# Mutating a minibinder against a transposase IS30-like HTH domain-containing protein

Target sequence: MAARLGADERREVLDLASEGRSDIEIARRIGCSRQTVARVRQRAVASDRTSKGRIIQARVTPEEADAFAAMVDEAGTTTSEMLRRMIRLSAGVADFRAKELEELGRTSRELNAMARNLVQILRLGHAGKLRWNARDAALVERLSVRTEEVARAVQALRAASMRGAFVRTELVGATLGDGGERAKEVGANG

Starting binder: MARFDRMLERMKELNARLREASGEERSELIEELAEATEDFEAFVEELEDSPDSPEFFEFLYGA

Folding the sequences together gives this model.
Amino acid sequence: MAARLGADERREVLDLASEGRSDIEIARRIGCSRQTVARVRQRAVASDRTSKGRIIQARVTPEEADAFAAMVDEAGTTTSEMLRRMIRLSAGVADFRAKELEELGRTSRELNAMARNLVQILRLGHAGKLRWNARDAALVERLSVRTEEVARAVQALRAASMRGAFVRTELVGATLGDGGERAKEVGANG
Amino acid sequence: MARFDRMLERMKELNARLREASGEERSELIEELAEATEDFEAFVEELEDSPDSPEFFEFLYGA
Repeated sequence: MAARLGADERREVLDLASEGRSDIEIARRIGCSRQTVARVRQRAVASDRTSKGRIIQARVTPEEADAFAAMVDEAGTTTSEMLRRMIRLSAGVADFRAKELEELGRTSRELNAMARNLVQILRLGHAGKLRWNARDAALVERLSVRTEEVARAVQALRAASMRGAFVRTELVGATLGDGGERAKEVGANG
Repeated sequence: MARFDRMLERMKELNARLREASGEERSELIEELAEATEDFEAFVEELEDSPDSPEFFEFLYGA
């Protein structure tokens, strides 16, 4: 290919796909062919093909097997490729969320520690009729700021999770579109 | 309303009331806030341990 997409452009393709945009629209925005967009999506699913592969196996019920076979047939792909796409989508959703979930955990623990410190101050002061000083008021203000940080961390986690969900939806949709295009010759690239 | 929204809103409400409180009300609010933050942290720890659970899905997608 004469024009390869750089890392930033590939990331933008996947971001736009997570928003639910079509390959045609993405291609227009990036300035590449629709086939290039489809290739970027497919490679994100199949990215470890150059290293030694491992086999994963599971028993399924006959009903599960039939439903999966029908999905594979409709997509015009192979059982192996469909399963590989599903595994990557699941791992991608987890990867999209890991940093944001870690941040939410950190901020919630810090908020709890601050609240416990206030309880200790209260108990050492006795009587419930403590005079409220500037230091105590500053602690309450910091609690309020920290609560807002937790709220933002929740929103960041939700945004990251929505991005992952769109990638999963587009992967299924792209598979169905590819399956309807041609079941003959070139689909056997594998 | 999603469970996480209720817990977060409770913490925000307690903080707002705490700013204006004095005496016994302040003491009660500090105890309530400490309990609310502990409950929220415990919930977040469950999500960190089981990110594929139905509770995590409800937390993220809300309704």

All structures and effects on binding below were computed, and none was measured in an experiment.

## Helix 3 and the edges of the interface

Round 1 mutated the starting binder, the current lead, from L to M at position 60 and G to S at position 62. L60, in helix 3, had packed against target L157 and made a backbone hydrogen bond to target R158, while G62 had no stable contact. Introduced into the binder, the pair left predicted affinity conserved. M60 lay against target S161 instead, and S62 found no lasting partner, suggesting that this end of the binder could rearrange at little cost.

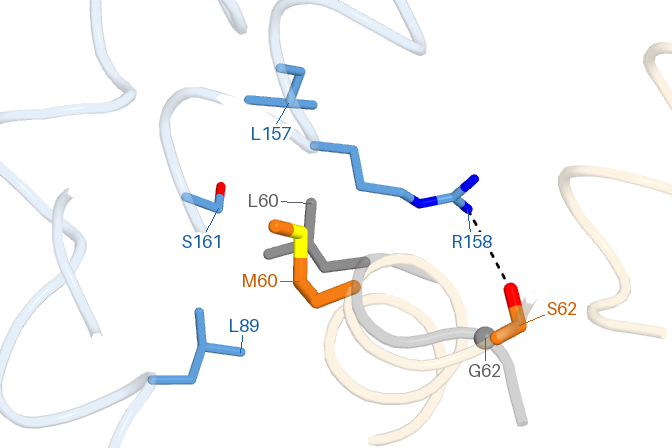
L to M at 60 and G to S at 62 near target L157, R158 and S161, with the old binder laid onto the new pose (old side chains gray, new ones orange, target residues blue). Each close-up shows one of several predicted models, with close polar atoms joined by dashes; some don't hold up in repeat predictions, and the text doesn't count them.

Round 2 changed E to R at position 38 in helix 2, where the glutamate had only grazed target N112. Predicted binding was unchanged, tentatively. The arginine was just as loosely engaged, which probably explained why reversing the charge mattered so little.

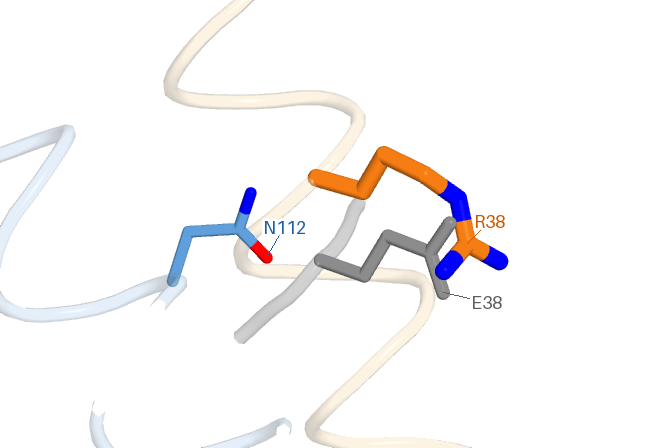
E to R at position 38 beside target N112.

In round 3, D became Q at position 52, a loop residue that had brushed target R97. The computed outcome was no change in binding. Q52 held no persistent contact, so any attraction between the aspartate and R97 had apparently contributed little.

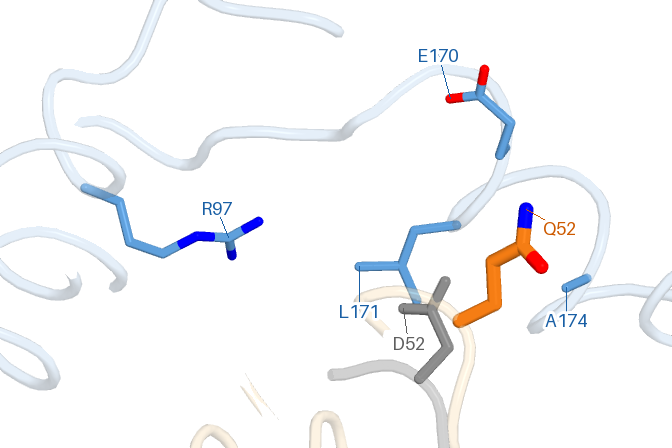
D to Q at position 52 with target R97, E170, L171 and A174.

Round 4 combined K to L at position 12 in helix 1 with E to S at position 48 in helix 2. K12 had skimmed target T147 and A151, and E48 had packed on target L101 and formed a salt bridge with R109. Together the mutations seemed not to matter for predicted binding. L12 settled against A151, while S48 lost the salt bridge and hardly reached L101. Either the bridge was dispensable or the new packing offset its loss.

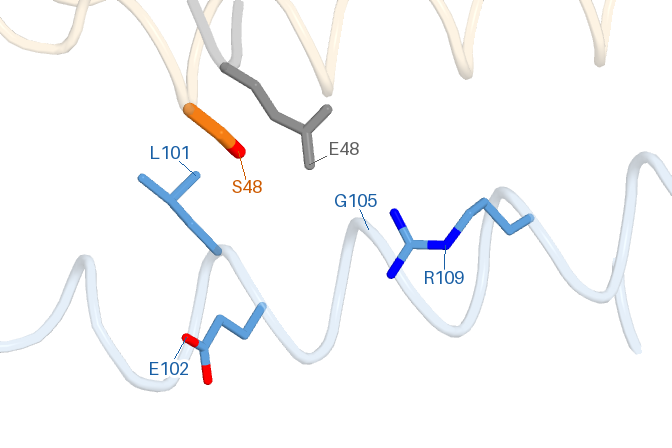
E to S at position 48 with target L101, E102, G105 and R109.

Round 5 assessed L to S at position 47, a helix 2 residue in marginal contact with target L101. The variant was predicted to perform like the current lead. Serine kept the same faint contact, suggesting that the leucine's hydrophobic bulk had done little for the interface.

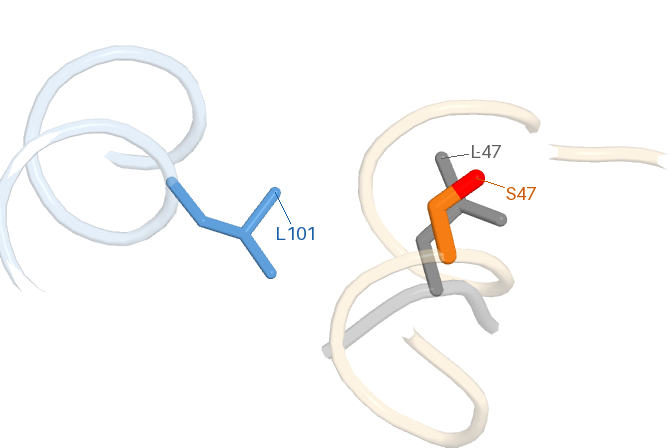
L to S at position 47 beside target L101.

Round 6 paired F to Y at position 40 with D to V at position 52. F40, in helix 2, had rested on target S108 and V150, and D52 had been at the fringe of target R97. Placed in the current lead, the pair shifted modelled binding unfavorably. Y40 kept the same partners, and V52 lightly touched target L89. Burying a hydroxyl near V150 may have been costly, or valine may have disturbed the loop, but the contacts did not settle which.

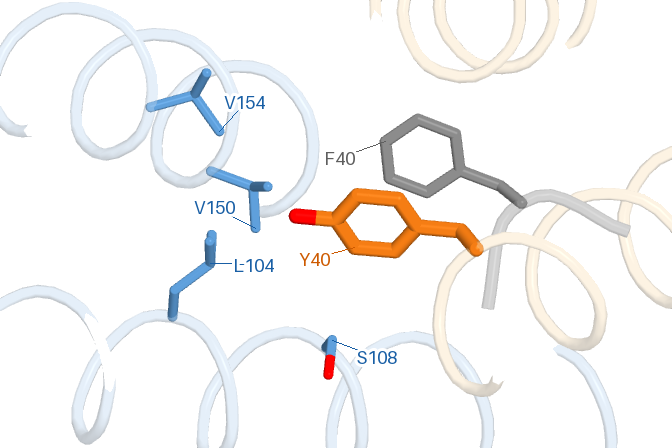
F to Y at position 40 among target L104, S108, V150 and V154.

Round 7 tried L to F at position 60, replacing the leucine that lay on target L157 and bonded through its backbone to R158. Predicted affinity was conserved. F60 packed on target R97 and L157, and its backbone hydrogen bond moved to S161. As in round 1, binder Y61 lost contact with target M162. The site appeared to accept several large hydrophobic side chains without preferring one.

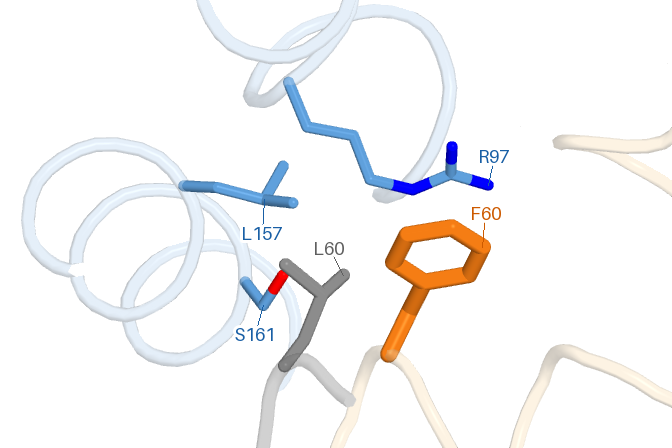
L to F at position 60 with target R97, L157 and S161, the old binder laid onto the new pose.

## The W132 patch and the face of helix 1

Round 8 introduced L to Y at position 18 in helix 1 and R to Y at position 26 in helix 2. The original residues had packed on target V140 and W132, respectively. Predicted binding was reduced, tentatively. The variant could not be placed reliably on the target, so its contacts were unknown. Rigid rings may have crowded this patch, though neither mutation could be blamed alone.

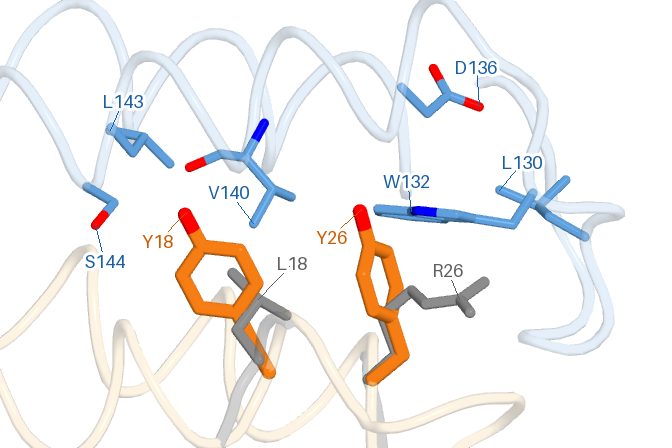
L to Y at 18 and R to Y at 26 near target W132, V140 and L143, with the variant laid onto the earlier design's pose.

In round 9, I became F at position 30 in helix 2. The isoleucine had nestled among target L118, V119, L122 and W132. The computed outcome for binding was no change. F30 kept L118 and reached target L143 in place of the others, while binder E31 took up V119. One set of hydrophobic contacts seemed to have been traded for a comparable one.

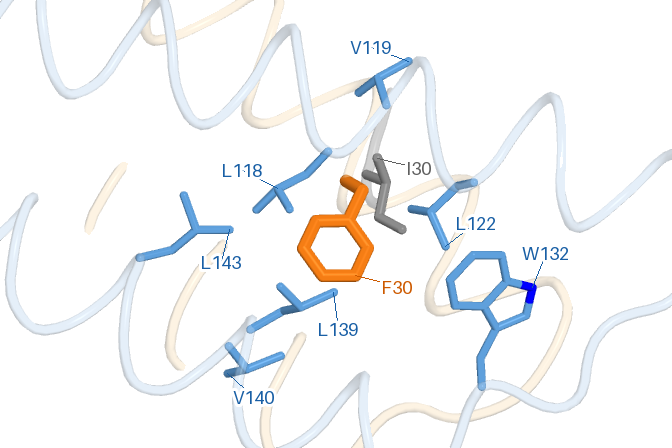
I to F at position 30 among target L118, V119, L122, W132 and L143.

Round 10 made two helix 1 mutations, F to W at position 4 and N to W at position 15. F4 had packed on target V154, and N15 had lain against target S144 and hydrogen bonded to T147. The pair seemed to hurt predicted binding. No dependable pose emerged, and a plausible reading was that at least one tryptophan was too large to fit between the helices of binder and target.

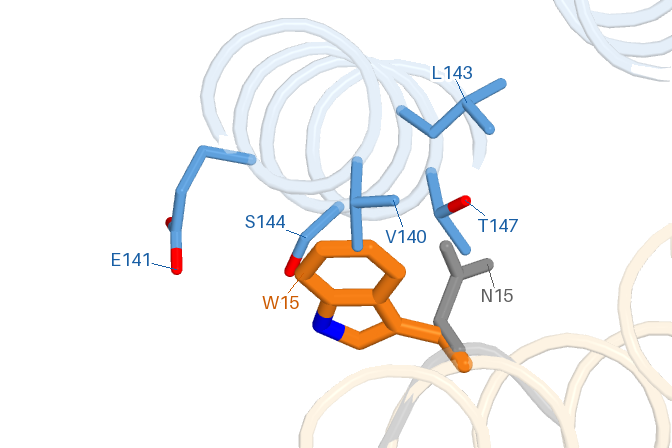
N to W at position 15 near target L143, S144 and T147, with the variant laid onto the earlier design's pose.

Round 11 assessed M to W at position 11 in helix 1 with L to A at position 47. M11 had only just reached target L111 and T147, and L47 had grazed target L101. The variant was predicted to underperform the current lead by a wide margin, and its placement was uncertain. Because position 47 had tolerated a small serine, tryptophan was the likelier cause, perhaps by disrupting packing between the binder's own helices.

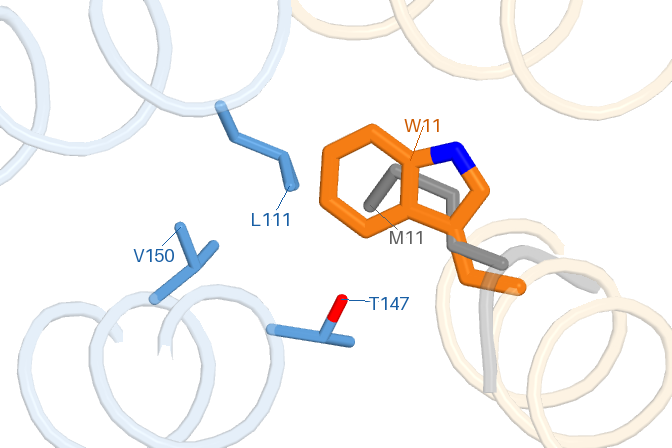
M to W at position 11 near target L111, T147 and V150, with the variant laid onto the earlier design's pose.

## Along helices 1 and 2, around target S108, N112 and S144

Round 12 changed E to F at position 38, at the margin of target N112. Placed in the current lead, the mutation left modelled binding where it was. The ring spread over target N112, A115 and R116, but binder T37 and E41 both lost their hydrogen bonds to N112. The added packing may simply have paid for the lost polar contacts.

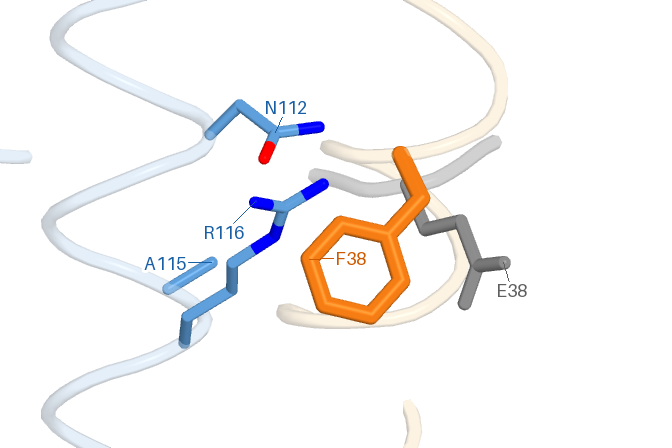
E to F at position 38 with target N112, A115 and R116.

Round 13 combined N to A at position 15 with F to M at position 56 in helix 3. N15 had contacted target S144 and hydrogen bonded to T147, while F56 had scarcely met target L101. Introduced together, the mutations conserved predicted affinity. A15 still touched S144, and M56 packed on target R97 and L101. The asparagine's hydrogen bond looked expendable, although methionine could have masked a loss.

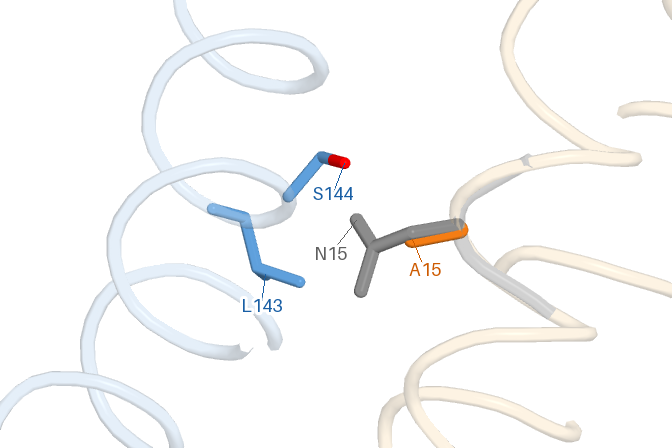
N to A at position 15 with target L143 and S144, the old binder laid onto the new pose.

Round 14 tested F to L at position 40, removing the ring that sat on target S108 and V150. Predicted binding was unchanged, tentatively. L40 made only slight contact with S108, but binder M11 now packed on target L111 and T147. The methionine may have compensated for the smaller side chain.

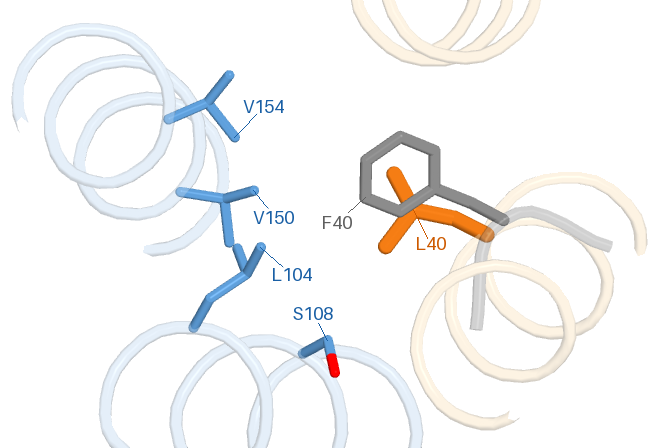
F to L at position 40 among target L104, S108, V150 and V154.

In round 15, V became L at position 44, a helix 2 residue packed against target L104. The computed outcome was a decline in binding. The binder shifted, leaving L44 off L104 and only brushing target S108. Salt bridges from binder R19 to target E141 and binder E48 to target R109 disappeared, as did the hydrogen bond from binder T37 to target N112. The longer side chain probably did not fit the valine's space and displaced the binder.

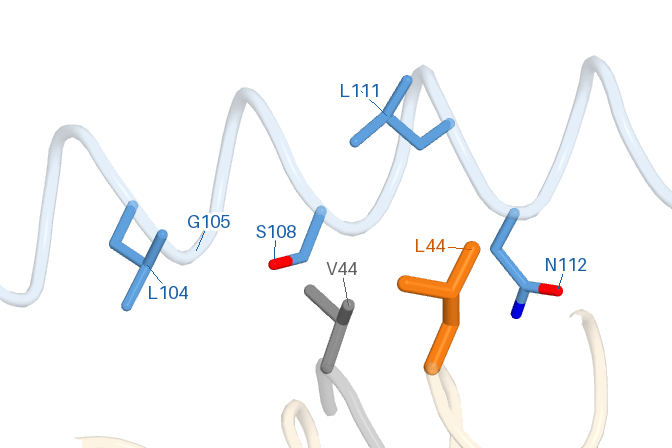
V to L at position 44 with target L104, G105 and S108.

Round 16 made two helix 2 mutations, E to M at position 31 and E to D at position 41. E31 had skimmed target V119, L122 and R123, while E41 had packed on target R109 and N112 and hydrogen bonded to N112. The pair seemed to help predicted binding, and the variant became the current lead.

D41 kept the glutamate's partners and added hydrogen bonds to target S108 and the backbone of R109, while M31 lightly touched V119 and L122. The shorter acid probably sat closer to this polar patch, and methionine removed a charge from beside hydrophobic residues. Neither mutation was tested alone, so the credit belonged to the pair.

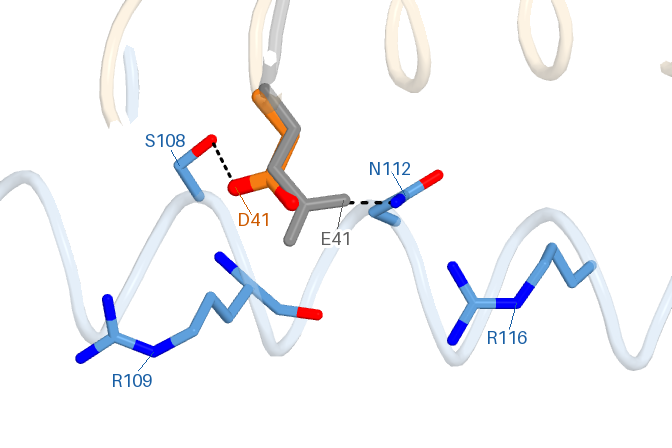
E to D at position 41 with target S108, R109 and N112.

Round 17 assessed N to L at position 15 in the design carrying M31 and D41. There, N15 had hydrogen bonded to target S144 and packed on S144 and T147. The variant was predicted to outperform the current lead and replaced it. L15 packed against target L143 and S144, and binder K12 gained a salt bridge to target E148.

Leucine probably reached the hydrophobic L143 without the cost of burying a polar amide. That fitted the earlier paired mutations, in which alanine may have been too short to gain anything and tryptophan too bulky.

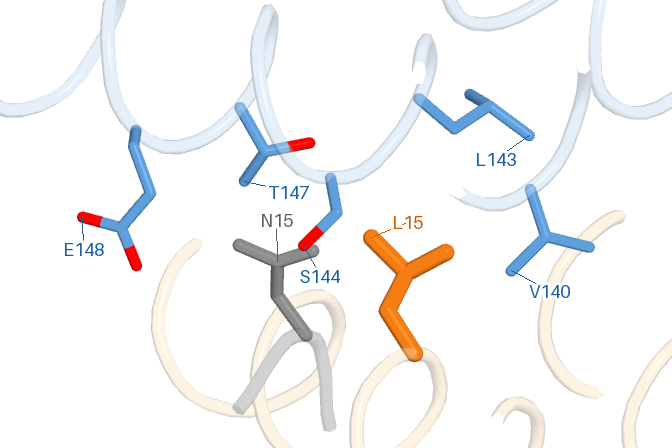
N to L at position 15 with target L143, S144, T147 and E148.

Round 18 combined L to Y at position 8 with L to I at position 18, both in helix 1. L8 had packed on target A151, and L18 on target V140. Placed in the current lead, the pair shifted modelled binding very unfavorably and was not kept.

Y8 packed on target T147 and A151 and hydrogen bonded to E148, while I18 touched target W132 and V140. However, binder K12 lost its salt bridge to E148 and binder F4 left target L104. Tyrosine may have displaced the lysine, but the contacts did not fully explain so large a drop.

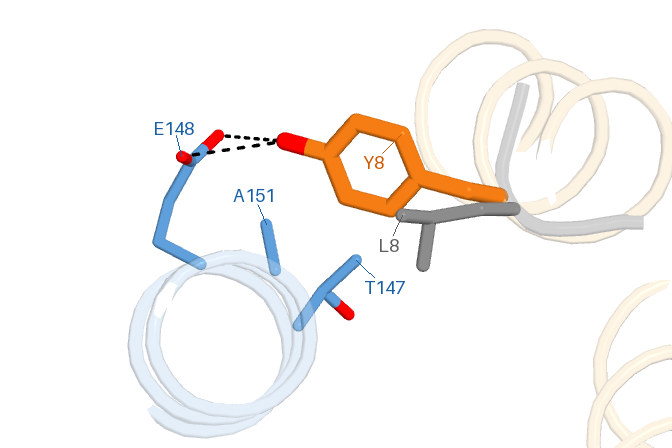
L to Y at position 8 with target T147, E148 and A151, the old binder laid onto the new pose.

## The assembled interface

The best design came from round 17 and carried E to M at position 31, E to D at position 41 and N to L at position 15. It was predicted to bind far better than the starting binder, with a confidently modelled interface.

Final binder: MARFDRMLERMKELLARLREASGEERSELIMELAEATEDFDAFVEELEDSPDSPEFFEFLYGA

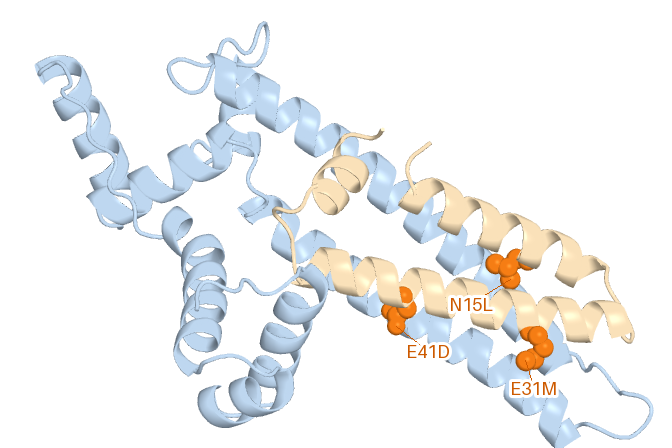
The final complex, with the target pale blue, the binder pale orange and the side chains that differ from the start as orange spheres.

The predictions favored a broad hydrophobic face of closely fitted side chains. On helix 1, binder F4, L8 and L18 covered target L104, V154, A151 and V140, and position 15 did best with leucine against L143. On helix 2, binder I30 and M31 met the patch formed by target L118, V119, L122 and W132, with position 30 also accepting phenylalanine. Position 44 favored compact valine against target L104. On helix 3, binder F59 and a large hydrophobic residue at 60 covered target L157.

At the polar patch of target S108, R109 and N112, the predictions favored a short aspartate at binder position 41, introduced together with M31, while binder T37 also hydrogen bonded to N112. Binder D5, K12, R19 and E48 formed salt bridges with target R158, E148, E141 and R109, although such bridges were sometimes lost without a net predicted penalty. Binder positions 38 and 47 tolerated substitution, and 52 accepted glutamine.

The main thing to avoid was extra bulk where the helices already met closely. Leucine at binder position 44 lowered predicted binding on its own, as did every pair that put tryptophan or tyrosine at 4, 8, 11, 15, 18, 26 or 40, though those pairs left individual blame unresolved.